The target is the bacterial septation protein SpoVG, and the binder is a nanobody.

Target sequence: MHITEVRITLRNDQKLRAFASITLDDCFVVRGLKVIEGSDRKMFVAMPSKKKTDGTYQDIAHPINNECRTILEDAVLTAYRKEKARQHSVVGSG

Starting nanobody: QVQLVESGGGLVQPGRSLRLSCAASGYLLFKYNTAWYRQAPGKQRELVASINPLDGIIYADSVKGRFTISRDNGKNTVYLQMNSLKPEDTAVYYCNVPSLDYWGQGTQVTVSS

Co-folded model of the target and the binder:
Amino acid sequence: MHITEVRITLRNDQKLRAFASITLDDCFVVRGLKVIEGSDRKMFVAMPSKKKTDGTYQDIAHPINNECRTILEDAVLTAYRKEKARQHSVVGSG
Amino acid sequence: QVQLVESGGGLVQPGRSLRLSCAASGYLLFKYNTAWYRQAPGKQRELVASINPLDGIIYADSVKGRFTISRDNGKNTVYLQMNSLKPEDTAVYYCNVPSLDYWGQGTQVTVSS
């Protein structure tokens, strides 16, 4: 499994910093990933989820081991920082 | 494998407090929606409280203002502070991570005079 593209949509919010989508092997897209700034200011990625009838959220796509989660998070956070740097270079546009 | 261990249950009198803990191994709780459920004898399991990765919190109406869910990321633990306990809070309390469909063994809370 190879992450072949990551797309970032920046958010102007304290905790939810961006939405992300990932493309796997150039043929399968997972949308609705969230880039979150935690209470310790560390960034992490939450998986796409649906609201259950009891009001809790259940991930609809997720890594099943920590190694996979790390690979996915590293790819998304790298893309996030790159997109944030690109946005920063256009400071003053508005 | 993911393991969830609940603790902190016991027998208490009405009006007293307990704090339940849910400790996890195998993954970091703050990256998932984590919930407390309870099941009284002869009743269906019901949501008590949940906390999501954005610190969004949900409480069942029956516990709002009395129970507080929180977490300590350094200890990889989610808590349920239960104040002003009533006999109707008597149940087995379960910690659950819905995304992983994994349940702890539960901890008994009994509120009786």
């Amino acid at each position: 499994m190879h992450i072949t593209e990551v797309r970032i949509t920046l958010r102007n919010d304290q905790k939810l910093r961006a939405f992300a989508s990932i493309t796997l092997d150039d043929c399968f897209v997972v949308r609705g990933l969230k880039v979150i700034e935690g209470s310790d200011r560390k960034m992490f990625v939450a998986m796409p989820s649906k609201k259950k009838t009891d009001g809790t959220y259940q991930d609809i796509a997720h890594p099943i081991n920590n190694e996979c989660r790390t690979i996915l998070e590293d790819a998304v956070l790298t893309a996030y920082r790159k997109e944030k740097a690109r946005q920063h270079s256009v400071v003053g546009s508005g | 494998q993911v393991q969830l261990v609940e603790s902190g249950g016991g027998l208490v009198q009405p009006g007293r407090s307990l704090r339940l803990s849910c400790a996890a191994s195998g993954y970091l709780l703050f990256k998932y929606n984590t919930a407390w459920y309870r099941q009284a004898p002869g009743k269906q399991r019901e949501l008590v409280a949940s906390i999501n990765p954005l610190d969004g919190i949900i409480y069942a109406d029956s516990v709002k203002g009395r129970f507080t869910i929180s977490r300590d990321n350094g200890k990889n633990t989610v808590y349920l502070q239960m104040n002003s306990l009533k006999p109707e809070d008597t149940a087995v309390y379960y910690c659950n991570v819905p995304s992983l469909d994994y349940w702890g063994q539960g901890t008994q809370v009994t509120v009786s005079s």

The site spans the target's strand residues Ile36, Phe44, Ala46 and Gly55 to Asp59, loop residues including Lys15, Asp54 and His62, and a helix bearing Asn66, Arg69 and Glu73. Numbering is sequential along each chain, not by an antibody scheme. All structures and outcomes here are computed, with nothing measured at the bench. Each variant is compared with the parent, the best design so far.

The first substitution is Pro53 to Ala in the nanobody's CDR2, where proline rests against the target's Phe44 and Ala46. The variant is predicted to bind worse and is dropped. It has no reliable modelled placement, but alanine may be too small to cover this hydrophobic patch.

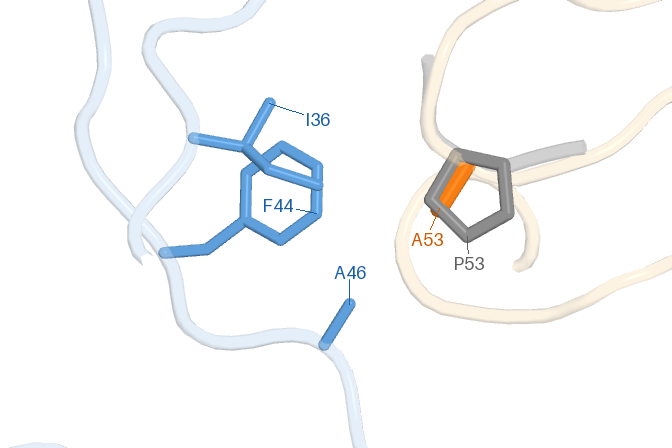
Pro53 to Ala near the target's Ile36, Phe44 and Ala46, with the old side chain gray, the new one orange and target residues blue. The close-ups each come from a single predicted structure, whose polar contacts are dashed; the description keeps to bonds found in a majority of the models.

Pro98 to Asn changes a CDR3 residue that touches the target's Gln58 and hydrogen-bonds to it through the backbone. The variant is predicted to be about as effective as the parent, which stays. Asparagine only grazes the target's Tyr57 and Gln58, and binder Ser99 loses its bond to the target's Asp59 backbone, so those contacts appear dispensable.

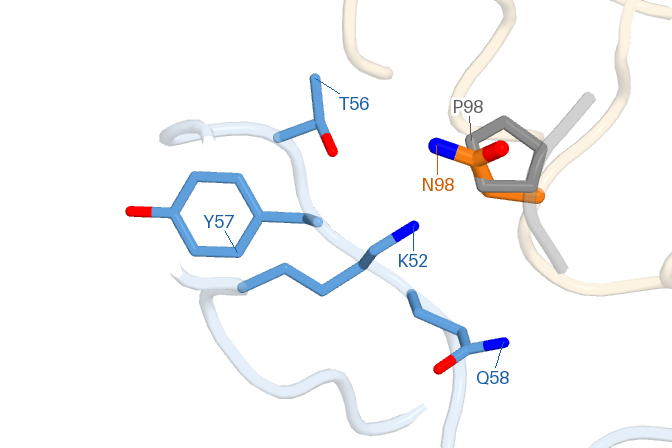
Pro98 to Asn beside the target's Lys52, Thr56, Tyr57 and Gln58.

Gly26 to Arg comes with Ser99 to Asn. The glycine backbone, in CDR1, bonds to the target's Asn66, while the CDR3 serine bonds to its Asp59 and His62. Together the changes decrease predicted affinity and are discarded. The model finds no dependable pose; either larger side chain could disturb a close approach.

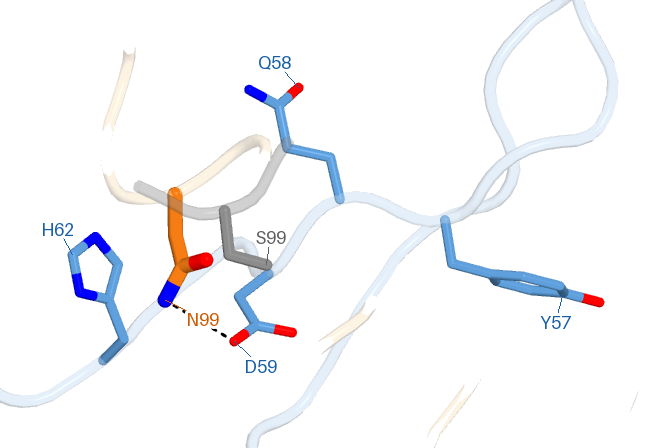
Ser99 to Asn with the target's Tyr57, Gln58, Asp59 and His62.

Lys31 to Thr is paired with Ser99 to Arg. The CDR1 lysine lies against the target's Phe44 and Arg69 and forms a salt bridge with its Glu73; the serine bonds to its Asp59 and His62. The pair severely compromises predicted affinity and is dropped. With the pose uncertain, a lost salt bridge and crowding at binder position 99 are both plausible causes.

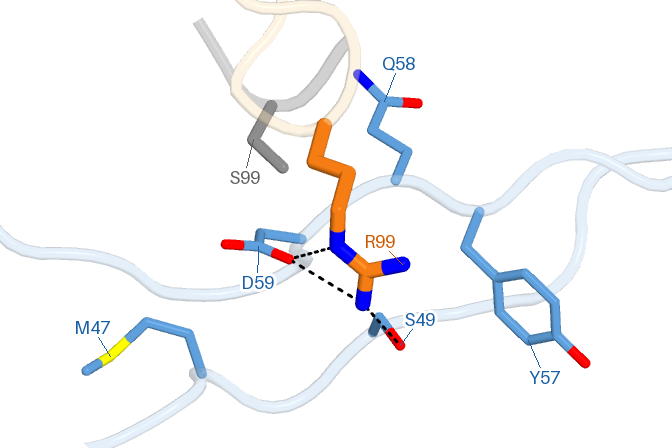
Ser99 to Arg among the target's Met47, Ser49, Tyr57, Gln58 and Asp59.

Next are Phe30 to Tyr in CDR1 and Leu100 to Ile in CDR3. The phenylalanine meets the target's Phe44, and the leucine just brushes its His62. The computed verdict is neutral, and the parent stands. Tyrosine keeps the Phe44 contact, probably because the ring is preserved, while isoleucine makes no lasting contact.

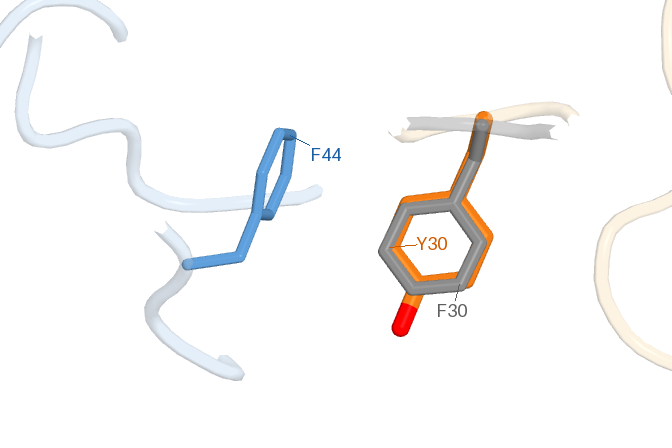
Phe30 to Tyr beside the target's Phe44.

Gly56 to Arg alters a CDR2 position with no consistent hold on the target. Calculations indicate that it favors complex formation, and this variant becomes the parent. Arginine makes no stable contact either, so the contacts leave the gain unexplained.

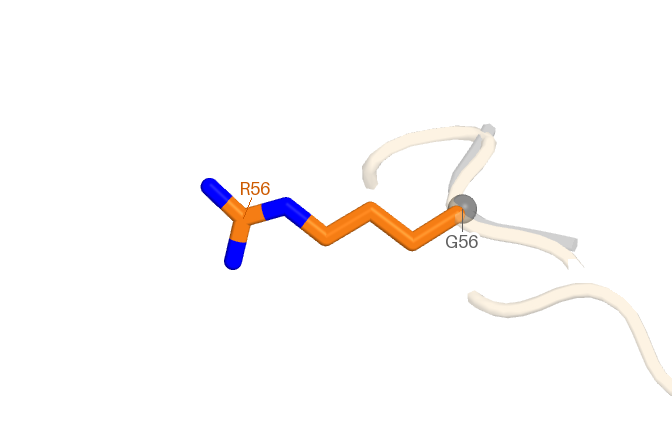
Gly56 to Arg, with no target residue near enough to draw.

Phe30 to Met replaces the ring that leans on the target's Phe44. The variant is predicted to bind worse and is set aside. Methionine still reaches Phe44, but binder Asn33 loses contact with the target's Thr56. Since tyrosine is tolerated here, a flat aromatic ring probably seats CDR1 better than a flexible chain.

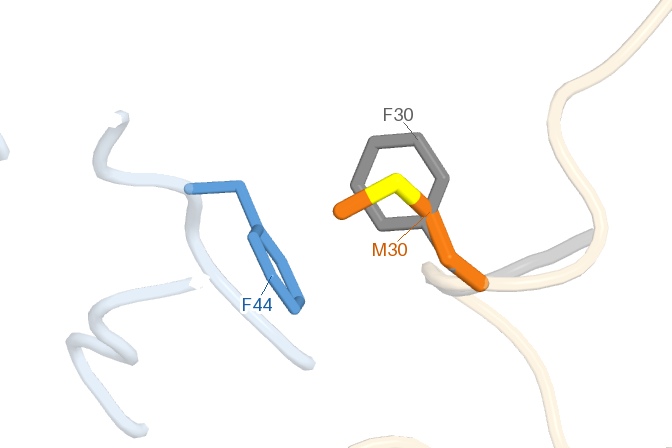
Phe30 to Met beside the target's Phe44.

Ser99 to Trp changes the residue that nestles against the target's Asp59, bonding to its side chain and backbone. This variant is a far weaker predicted binder and is dropped. No credible pose emerges. Here the serine substitution acts alone, suggesting too little room for a bulky ring.

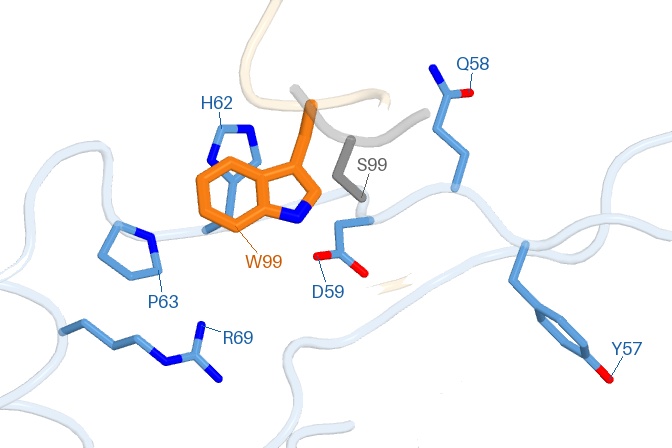
Ser99 to Trp among the target's Tyr57, Gln58, Asp59, His62, Pro63 and Arg69.

Lys31 to Val and Tyr32 to Ile change neighbors in CDR1. The lysine touches the target's Phe44 and Arg69 and pairs with its Glu73; the tyrosine lies against that arginine and hydrogen-bonds to it. Predicted affinity decreases sharply, and neither is kept. The placement is unreliable, but short branched side chains supply neither the charge nor the ring, and either loss could matter.

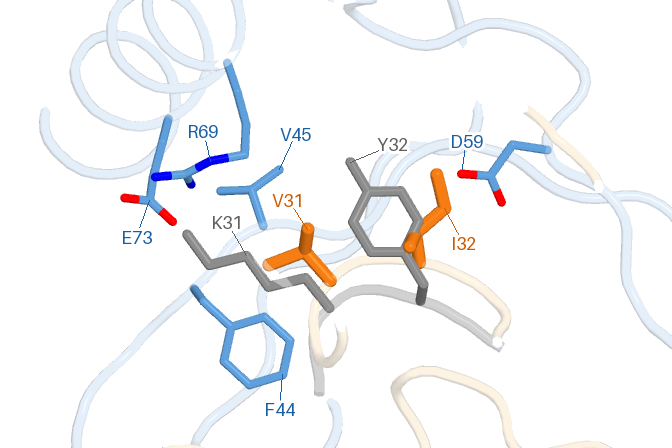
Lys31 to Val and Tyr32 to Ile near the target's Phe44, Val45, Asp59, Arg69 and Glu73.

Phe30 to Tyr returns, now with Asp55 to Glu in CDR2. The phenylalanine contacts the target's Phe44, and the aspartate forms a salt bridge with its Lys15. The pair leaves predicted affinity about the same and is not adopted. Both interactions survive, suggesting that ring and charge matter more than exact size.

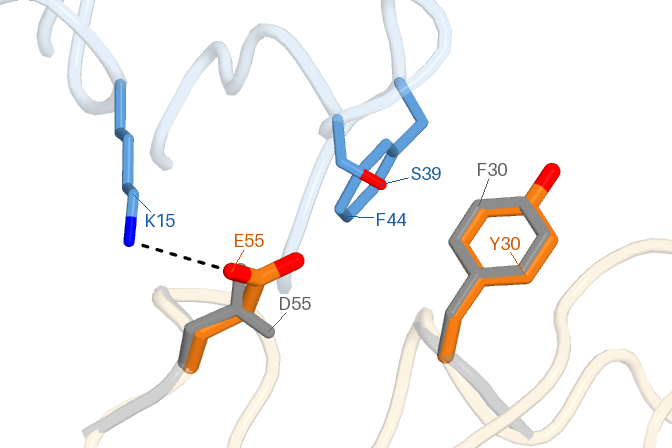
Asp55 to Glu and Phe30 to Tyr with the target's Lys15, Ser39 and Phe44.

Pro98 to Val replaces the proline whose backbone bonds to the target's Gln58. The change is computed to stabilize binding and is carried forward. Valine settles against the target's Thr56, and binder Leu100 now rests on the target's His62. Binder Ser99 trades its earlier bonds to the target's Asp59 for a backbone-to-backbone one. Asparagine brought no gain here, so valine's nonpolar, strand-favoring shape probably helps beyond simply removing proline.

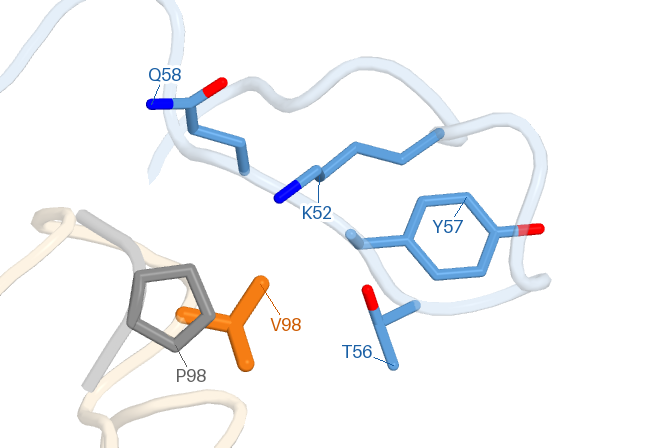
Pro98 to Val beside the target's Lys52, Thr56, Tyr57 and Gln58.

Tyr27 to Ser accompanies Ser99 to His. The CDR1 tyrosine skims the target's Ile64 and Asn66, while the serine pairs backbones with its Asp59. Calculations indicate that the combination strongly disfavors the complex, so it is discarded. No pose is trustworthy. Crowding at binder position 99 would fit the earlier variants, though losing the tyrosine may contribute.

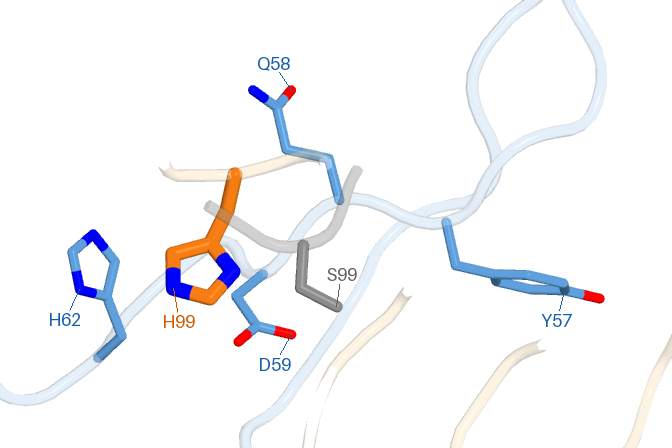
Ser99 to His with the target's Tyr57, Gln58, Asp59 and His62.

Tyr32 to Phe is combined with Pro53 to Val. The tyrosine touches and hydrogen-bonds to the target's Arg69, and the proline touches its Phe44. The variant is predicted to bind better and becomes the parent. Phenylalanine stays against Arg69 without the hydrogen bond, and valine reaches the target's Ile36, Phe44 and Ala46. Binder Lys31 no longer sits near the like-charged Arg69, and binder Ser99 loses some packing on the target's Asp59. Fuller hydrophobic coverage and less repulsion could both help, but neither substitution is tested alone.

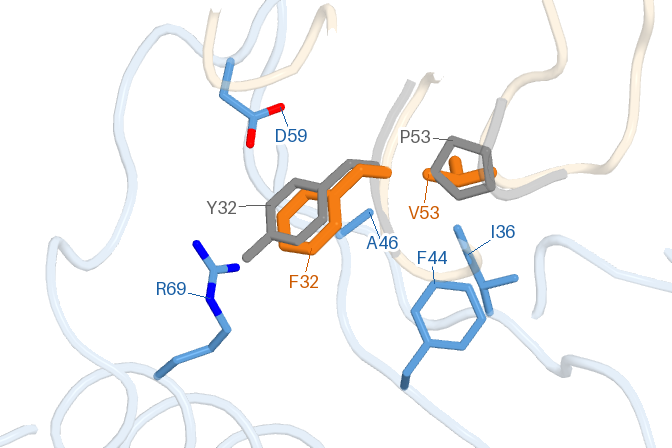
Pro53 to Val and Tyr32 to Phe with the target's Ile36, Phe44, Ala46, Asp59 and Arg69.

Gly26 to Ile and Asn33 to Gly both fall in CDR1. The glycine backbone bonds to the target's Asn66, and the asparagine bonds to the backbone of its Tyr57. The result is a much weaker predicted binder, which is dropped. Isoleucine hardly reaches Asn66 and the new glycine has no persistent contact, so the loop probably loses an anchor at each end.

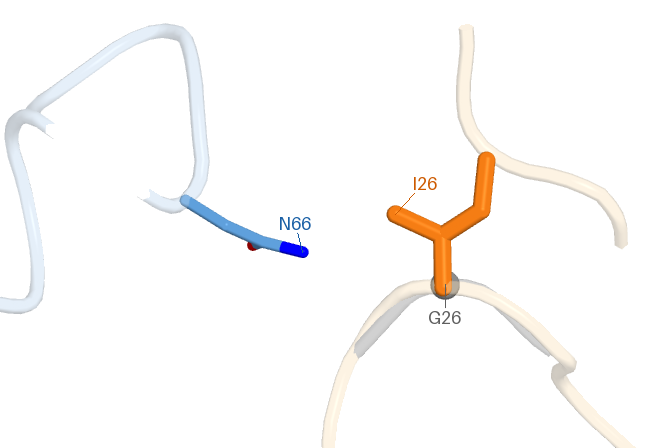
Gly26 to Ile beside the target's Asn66.

Ser50 to Tyr comes with Ile58 to Lys, both in CDR2. The serine scarcely touches the target's Thr56, and the isoleucine rests on its Gly55. The pair increases predicted affinity and is retained. Tyrosine lies against Thr56 and bonds to the target's Tyr57 backbone. Lysine bonds to the backbone of the target's Asp54, a residue that binder Leu47 no longer touches. Longer side chains with polar tips seem to suit this exposed backbone, though their separate contributions are unknown.

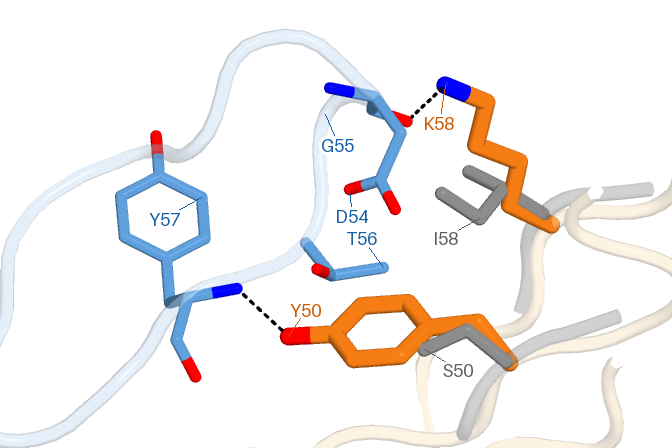
Ser50 to Tyr and Ile58 to Lys along the target's Asp54, Gly55, Thr56 and Tyr57.

Leu28 to Pro is paired with Leu100 to Ile. The first leucine, in CDR1, has no regular target contact; the second touches the target's His62. The pair boosts predicted affinity and joins the parent. Proline stays off the target and isoleucine keeps the His62 contact, while binder Tyr27 now lies against the target's Asn66 and Arg69. Proline may shape the loop to position that ring, but isoleucine's contribution cannot be excluded.

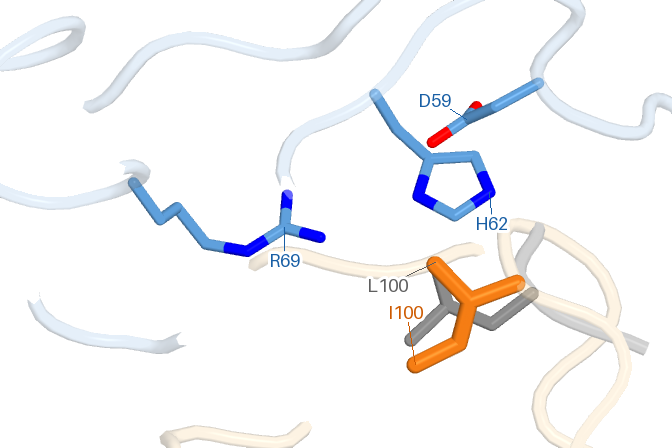
Leu100 to Ile near the target's Asp59, His62 and Arg69.

Leu54 to Val in CDR2 accompanies Lys58 to Ile, a reversion. The leucine touches the target's Lys15, Leu16 and Ile36, with a backbone bond to Lys15; the lysine bonds to the target's Asp54 backbone. The computed effect is destabilizing, and the parent stays. Valine keeps the other contacts but falls short of Leu16, and isoleucine exchanges the hydrogen bond for contact with the target's Gly55. Either loss could explain the decline.

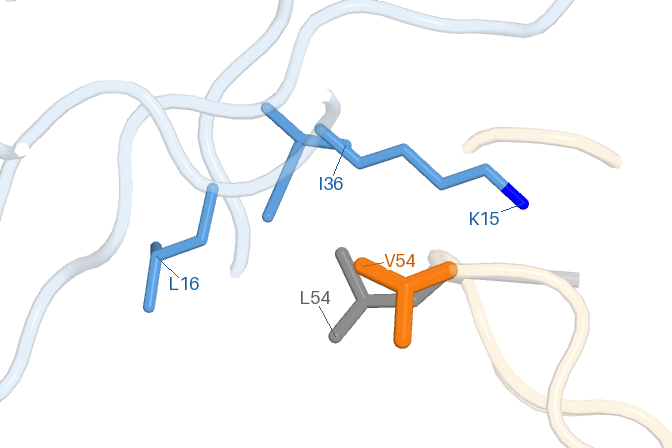
Leu54 to Val beside the target's Lys15, Leu16 and Ile36.

The best design carries Leu28 to Pro, Tyr32 to Phe, Ser50 to Tyr, Pro53 to Val, Gly56 to Arg, Ile58 to Lys, Pro98 to Val and Leu100 to Ile. It is predicted to bind far better than the starting nanobody, with a confidently modelled interface.

Final sequence: QVQLVESGGGLVQPGRSLRLSCAASGYPLFKFNTAWYRQAPGKQRELVAYINVLDRIKYADSVKGRFTISRDNGKNTVYLQMNSLKPEDTAVYYCNVVSIDYWGQGTQVTVSS

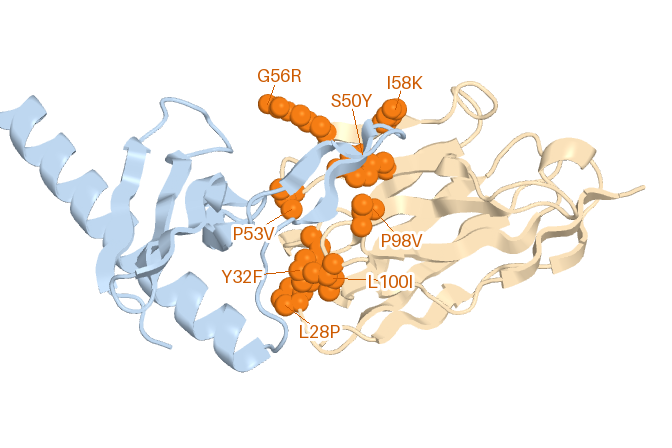
The final complex, with the target pale blue, the binder pale orange and side chains that differ from the start as orange spheres.

The predictions favor nonpolar coverage of the target's Leu16, Ile36 and Phe44, supplied by an aromatic ring at binder position 30, valine at 53 and leucine at 54. Along the target's Asp54 to Asp59 stretch, they favor hydrogen bonds to the backbone from binder Asn33, Tyr50, Lys58 and Ser99, with Val98 against the target's Thr56. At the target's helix, the favored design places binder rings 27 and 32 on Arg69 and the Gly26 backbone on Asn66. Binder Lys31 complements the target's Glu73, and either acidic residue at binder position 55 complements the target's Lys15. Binder Arg56 and Pro28 are retained without direct contacts.

The clearest substitutions to avoid in the binder, by these predictions, are a bulky residue at 99, alanine at 53 and methionine at 30. Replacing its Gly26, Lys31 or Asn33, or shortening Leu54, also looks unfavorable, though that evidence comes only from paired substitutions.